Scientist: The target is a serine/threonine protein kinase from a Candidatus Bathyarchaeota archaeon, possibly just one domain of it.

Target sequence: MGIVVVAYTKSGRAALKIRRVDADRKGMFHEGEMLKLANSINVGPKLLETSENFLLMELIEGNHFPEWLESLDEKEAQSRVCLVLREILEQCYRLDEAGLDHGELSTAPKHILVDADDRPYLMDFETASINRRVSNVTSVCQYLLLGSQIAHKVREKLGKLDRKQLIQKLRSYKRERTRENFEKLVENVVES

Starting 63-residue minibinder: MKYSSEEIFKKKQLLKAIKEFENLVEKSGILGFENPEKVRNEFRRQFKGHDDEIKGLKIPSPD

Here is the predicted structure of the unmutated complex.
Amino acid sequence: MGIVVVAYTKSGRAALKIRRVDADRKGMFHEGEMLKLANSINVGPKLLETSENFLLMELIEGNHFPEWLESLDEKEAQSRVCLVLREILEQCYRLDEAGLDHGELSTAPKHILVDADDRPYLMDFETASINRRVSNVTSVCQYLLLGSQIAHKVREKLGKLDRKQLIQKLRSYKRERTRENFEKLVENVVES
Amino acid sequence: MKYSSEEIFKKKQLLKAIKEFENLVEKSGILGFENPEKVRNEFRRQFKGHDDEIKGLKIPSPD
Repeated sequence: MGIVVVAYTKSGRAALKIRRVDADRKGMFHEGEMLKLANSINVGPKLLETSENFLLMELIEGNHFPEWLESLDEKEAQSRVCLVLREILEQCYRLDEAGLDHGELSTAPKHILVDADDRPYLMDFETASINRRVSNVTSVCQYLLLGSQIAHKVREKLGKLDRKQLIQKLRSYKRERTRENFEKLVENVVES
Repeated sequence: MKYSSEEIFKKKQLLKAIKEFENLVEKSGILGFENPEKVRNEFRRQFKGHDDEIKGLKIPSPD
């Protein structure tokens, strides 16, 4: 929602998010609180400072997931996509386990950055909540594997994804959010 | 039509935001911004009609 600018600190570069006062009256404290919670389970860019109108965080130098996907060399694409997807799913599982719902992962082209080391970062905890039923794994799979044009491209890089089994594994995970059911879902994605 | 109470409220929001920004810069050890005018222009965009206060905003520069 707000504009992001780059700041220089002694520790390096940071991102400063500036609240749009005319668009939202809540301020940055909610997003900061949600990001701090995500950070406690190793998710999201590191929160550095929060005030009502400003949020300072780690600058992630990378590409949004769709641009990252397009940039991949054909020879390396499958292995890099598998590793990045596995880490995205692990982060989403940690969010589910912590009871923190991101809220926007099903529309995620701007909410996943991948850096030069193929480390994915979930971005924008503005609409995150601990008061909603969590669906992070399900939502991100819908966006990245089952849905629209980006999912088609992801499936092309993966090769042989059994979509009917993925849907069944997702239903099992939604019914019973256990590590076992999560691992069965991940095996379907990265080992199919 | 006169919007003086709304204008007073917006000016108070601006002065508070300026103080917050300056405190954050100091507390966080910010040495500069890659594009300082982008920061100032965002204040102008949000707080139209308060150019004098926004001119006085201290934004560290890499220069």

Where does the binder sit?

Colleague: On the target's strands around Val5, Ala7, Leu16 and Phe54, and the loops carrying Val21 and Asn53. The binder brings two helices and a short strand, with backbone hydrogen bonds to target Val6 and Tyr8. Every structure and outcome here is computed, with no experimental confirmation. Each trial is compared with the reference, the best design so far.

Scientist: Do K38E and F47M together improve affinity?

Colleague: No, predicted affinity is steady. In the binder's second helix, Lys38 touches target Ile3 and Val5, while Glu38 keeps only Val5. Loop position 47 has no lasting contact as Phe or Met. The starting design remains the reference.

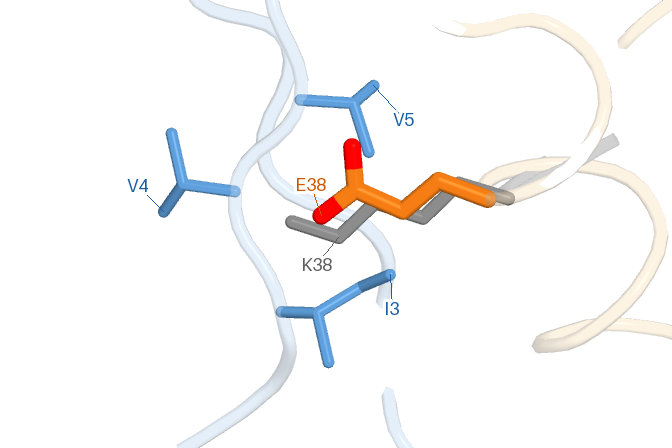
K38E near target Ile3, Val4 and Val5, with the old side chain gray, the new one orange and target residues blue. Throughout, dashed lines are the polar contacts of just the one model drawn; the discussion ignores those that don't recur across predictions.

Scientist: What do K16R and A17P do to the strength of the complex?

Colleague: Nothing notable in the prediction, so neither is kept. Both lie in the binder's first helix. Arg16 preserves the lysine's salt bridge to target Glu52. Ala17 only grazes the target, whereas Pro17 meets target Val21 and Asn53. Proline tends to strain helices, which might offset that gain.

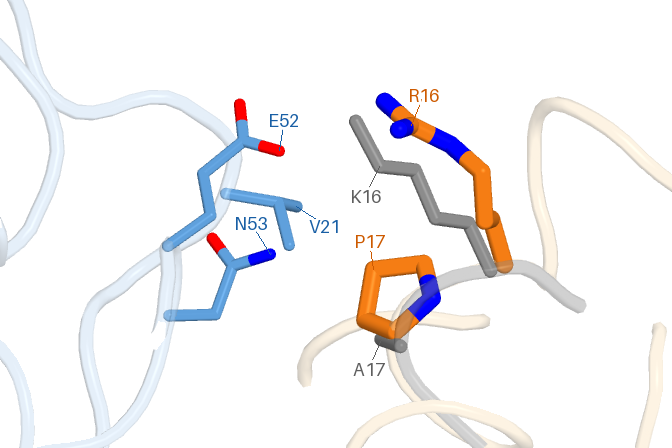
A17P and K16R with target Val21, Glu52 and Asn53.

Scientist: Any binding penalty from L24F with G32Y?

Colleague: None; the pair is a predicted bonus and makes the new reference. In the first helix, Leu24 reaches only target Leu16. Phe24 adds target Glu49, Thr50, Ser51, Phe54, Leu55 and Leu56, suggesting that the ring fills a partly hydrophobic patch. On the binder's strand, Tyr32 keeps the glycine's backbone bond to target Tyr8 and also rests against that residue. Binder Lys16 loses its salt bridge. The edits arrive together, so neither gets sole credit.

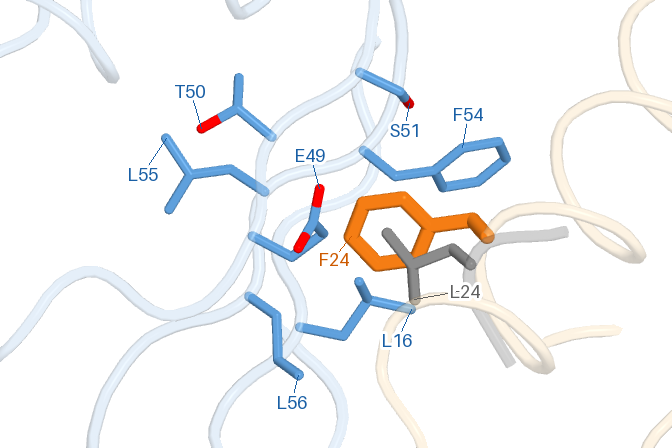
L24F with target Leu16, Glu49, Phe54, Leu56 and their neighbors.

Scientist: Do E34K and F47K make a better or a worse binder?

Colleague: A worse one, as modelled, so both are dropped. Just past the binder's strand, Glu34 forms a salt bridge with target Arg13. Lys34 keeps the backbone bond to target Val6 but loses that bridge, putting a positive charge near the arginine. Binder Phe47, which in this reference touches target Val21, becomes a lysine that hardly reaches it. Either change could be responsible.

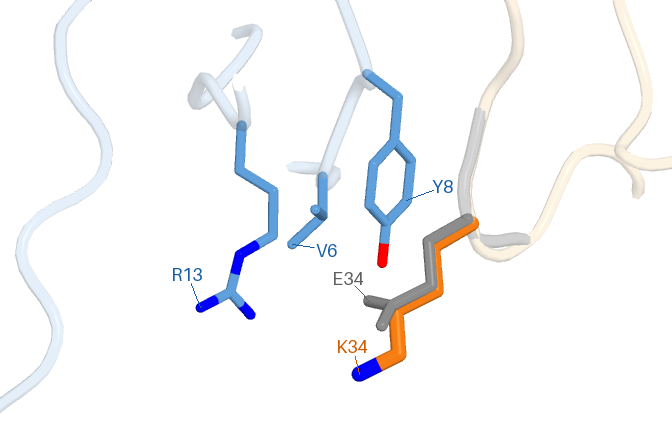
E34K with target Val6, Tyr8 and Arg13.

Scientist: Does Q46A improve affinity?

Colleague: No, predicted affinity drops, and Gln46 stays. From the second helix, its amide hydrogen-bonds to the backbone of target Arg19 and Val21. Alanine still touches Val21, but a methyl group cannot make those bonds, which probably explains the loss.

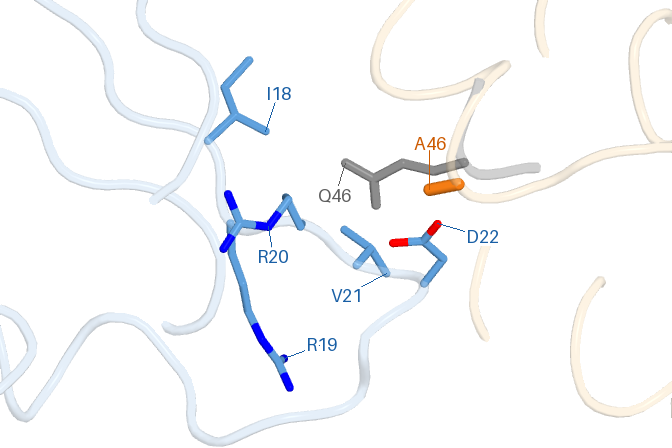
Q46A beside target Arg19, Arg20 and Val21.

Scientist: What does A17F do to the strength of the complex?

Colleague: It strengthens it in the prediction, and this design becomes the reference. Ala17 just brushes target Phe54, while Phe17 reaches from the first helix to target Ile18, Val21, Asn53 and Phe54. The ring likely buries hydrophobic surface that alanine leaves uncovered.

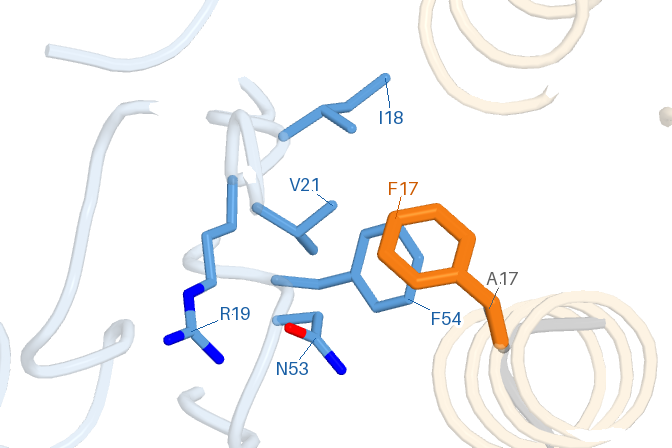
A17F among target Ile18, Val21, Asn53 and Phe54.

Scientist: Any binding penalty from F17L with E34D?

Colleague: None predicted, and no bonus either, so the reference stands. Binder Leu17 loses target Ile18 but holds the ring's other contacts, so a sizeable aliphatic group seems adequate. The shorter Asp34 keeps the backbone bond to target Val6 and loses the salt bridge to target Arg13. That suggests the bridge is dispensable, and that losing it may not explain the earlier lysine result.

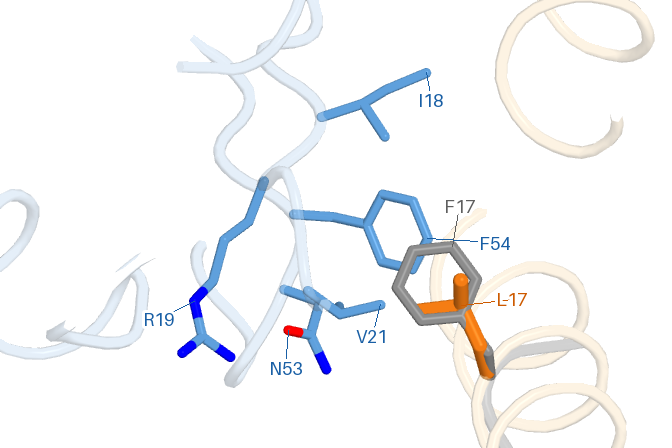
F17L with target Ile18, Val21, Asn53 and Phe54.

Scientist: Is the binder better or worse with I30W and F33H?

Colleague: Far worse, by prediction, and both are discarded. Ile30, in the loop before the binder's strand, lies against target Ala7 and Leu56. Trp30 loses both and only skims target Tyr8 and Lys10. On the strand, Phe33 covers target Val5, Ala7 and Leu16, while the more polar His33 retains only Leu16. Together they seem to undo a close hydrophobic fit, though their shares can't be separated.

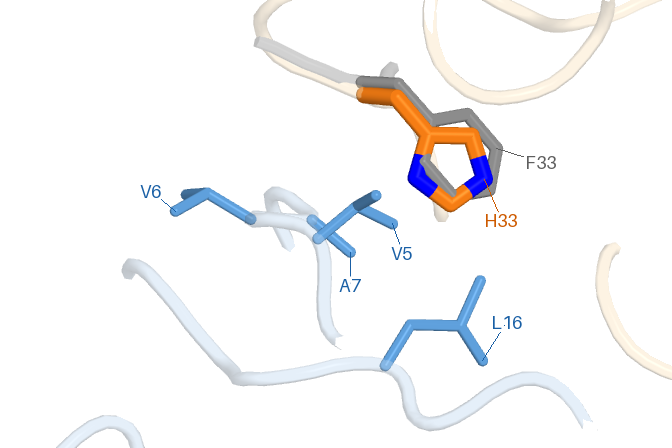
F33H with target Val5, Val6, Ala7 and Leu16.

Scientist: Does affinity improve with E20Y and F43H?

Colleague: No, computed affinity drops, so the reference is unchanged. Glu20, in the first helix, hydrogen-bonds to target Ser51 and Asn53 and to the backbone of the Glu52–Asn53 turn. Tyr20 loses those bonds and makes only glancing contact. In the second helix, Phe43 grazes target Phe54, and His43 has no lasting contact. The cost could come from either edit.

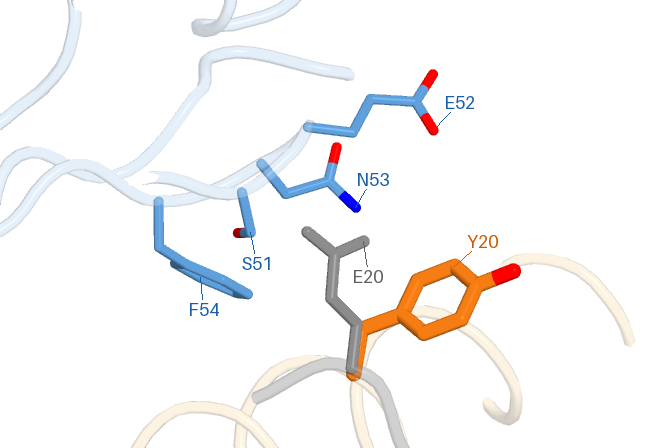
E20Y with target Ser51, Glu52, Asn53 and Phe54.

Scientist: What does E20A alone do to the strength of the complex?

Colleague: Nothing notable is predicted, and Glu20 stays. Alanine also gives up the hydrogen bonds, so they appear to bring little net benefit. Perhaps removing the negative charge beside target Glu52 compensates.

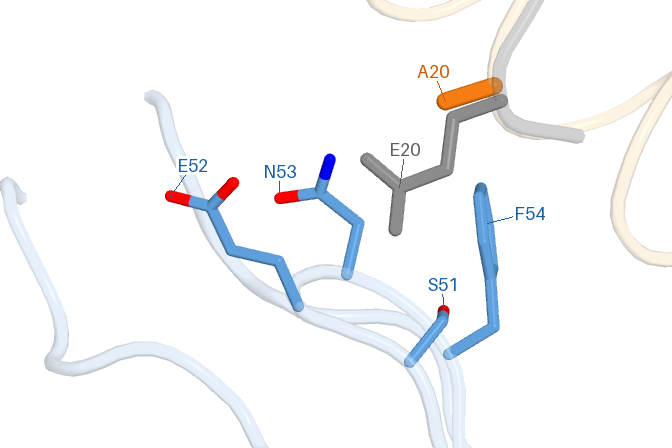
E20A with target Ser51, Glu52, Asn53 and Phe54.

Scientist: Any binding penalty from S28Q?

Colleague: None in the model, and no bonus, so it isn't kept. Late in the first helix, Ser28 touches target Glu49. The longer Gln28 also reaches target Leu56, but binder Lys27 loses its salt bridge to Glu49 and binder Phe24 loses target Leu55. It looks like an even trade.

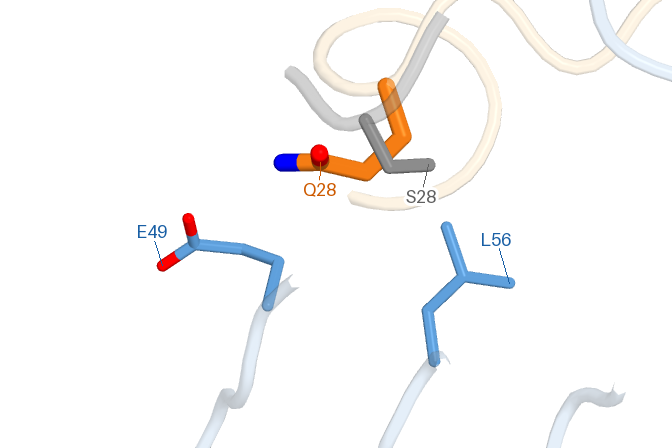
S28Q with target Glu49 and Leu56.

Scientist: Does Y32H give a better or a worse binder?

Colleague: Neither; predicted binding stays comparable, and Tyr32 remains. Histidine on the binder's strand keeps both the backbone bond and the side-chain contact with target Tyr8. Either ring seems to serve, although this doesn't reveal how much tyrosine adds over glycine.

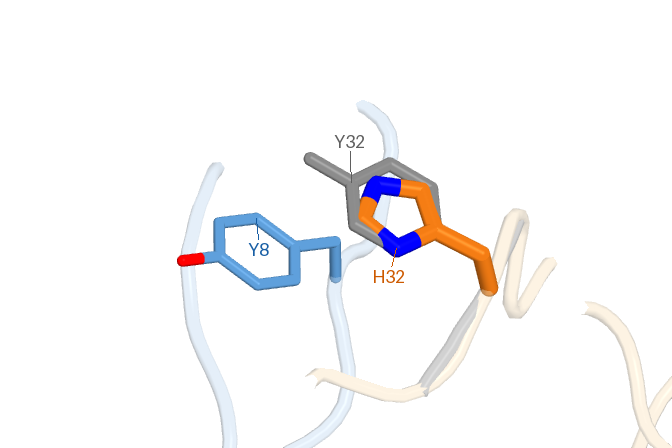
Y32H beside target Tyr8.

Scientist: Do E42K and Q46N improve affinity?

Colleague: No, modelled affinity is steady, and the reference holds. In the second helix, Glu42 touches target Ile3 and Ile18, and Lys42 keeps Ile18. Neither forms a salt bridge with the target, which may be why reversing the charge is tolerated. Asn46, unlike alanine, preserves the bonds to the backbone of target Arg19 and Val21, supporting the idea that the amide matters.

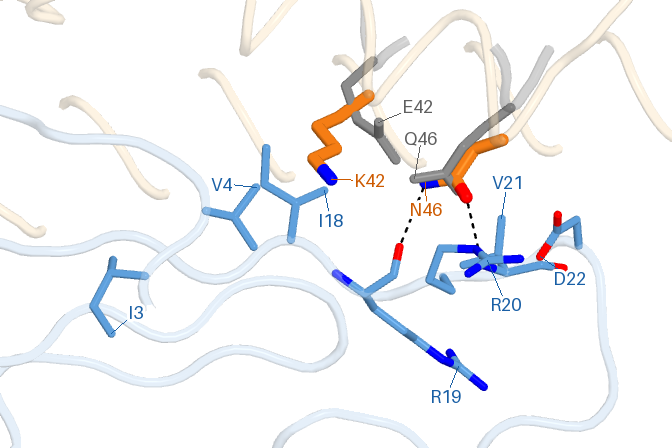
Q46N and E42K with target Ile3, Ile18, Arg19 and Val21.

Scientist: What does E20I do to the strength of the complex?

Colleague: It weakens the predicted complex and is dropped. Binder Ile20 touches only target Phe54, and binder Phe17 loses target Ile18. Missing hydrogen bonds can't be the whole explanation, since alanine lacks them too. More likely a bulky, largely nonpolar side chain suits this polar turn poorly, which would also fit the tyrosine result.

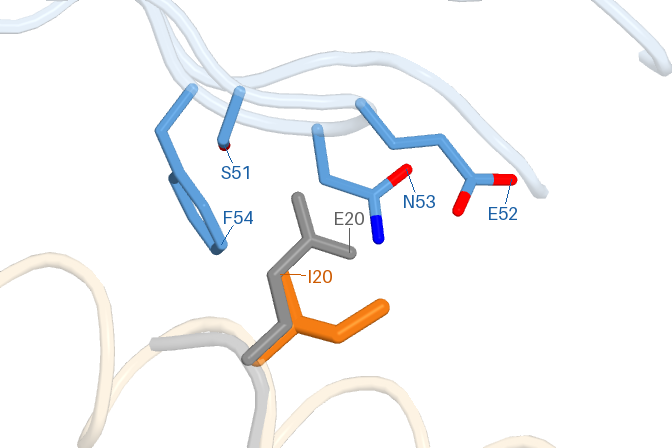
E20I with target Ser51, Glu52, Asn53 and Phe54.

Scientist: Any binding penalty from K38W?

Colleague: No predicted penalty and no bonus, so Lys38 stays. The lysine lies against target Ile3 and Val5, whereas tryptophan only brushes Val5. As with glutamate here, reduced contact seems to cost little, and the larger ring finds nothing to fill.

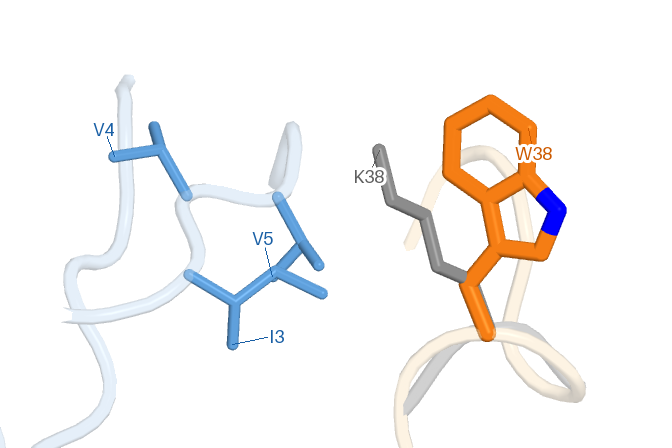
K38W near target Ile3, Val4 and Val5.

Scientist: Better or worse with K27Y?

Colleague: Neither; computed binding is comparable, and Lys27 is retained. Tyr27, in the first helix, still touches target Glu49 but cannot form the lysine's salt bridge. Such bridges often contribute little when exposed to water, which may apply here.

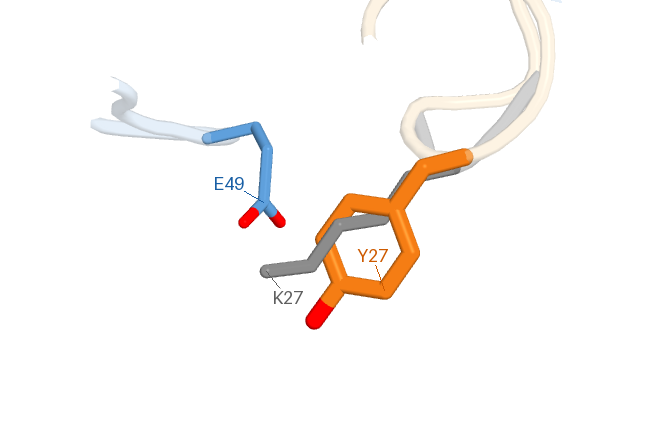
K27Y beside target Glu49.

Scientist: Do E42N and R45E improve affinity?

Colleague: No, predicted affinity is steady, so neither is kept. In the second helix, Asn42 holds target Ile3 but loses Ile18. Arg45 sits near the like charge of target Arg20, and Glu45 removes that pairing without forming a lasting contact. Binder Phe43 gains target Ile18 and Phe54 while binder Phe17 loses Ile18, so the changes may cancel.

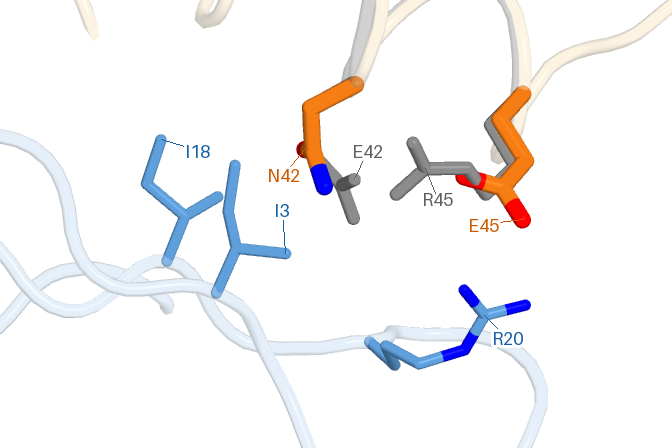
E42N and R45E with target Ile3, Ile18 and Arg20.

Scientist: Which design is best overall?

Colleague: The one carrying A17F, L24F and G32Y. Its interface is confidently modelled, and its predicted binding is far better than the starting design's.

Final sequence: MKYSSEEIFKKKQLLKFIKEFENFVEKSGILYFENPEKVRNEFRRQFKGHDDEIKGLKIPSPD

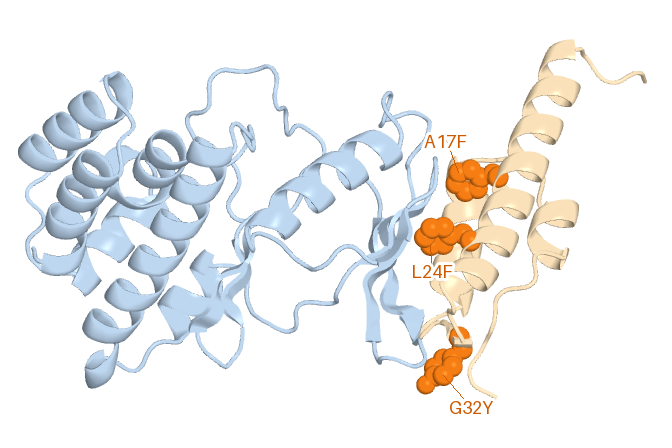
The final complex, with the target pale blue, the binder pale orange and the side chains changed from the start as orange spheres.

Scientist: So what does this target want from a binder?

Colleague: The predictions favor hydrophobic coverage of its strands. Binder position 17 wants a large nonpolar side chain, Phe or apparently Leu, against target Val21 and Phe54. Phe24 over target Leu16, Phe54 and Leu56 is favored together with a ring at binder position 32 beside target Tyr8. Ile30 and Phe33 are best kept around target Ala7, as are the backbone bonds to target Val6 and Tyr8. Binder position 46 favors an amide, Gln or Asn, that reaches the backbone of target Arg19 and Val21.

Binder positions 27, 28, 38, 42 and 45 look permissive, and no single salt bridge emerges as essential. The predictions favor Glu or Ala at binder position 20 and argue against Ile there, and possibly Tyr. They also disfavor pairing Lys34 with Lys47 and, most strongly, Trp30 with His33.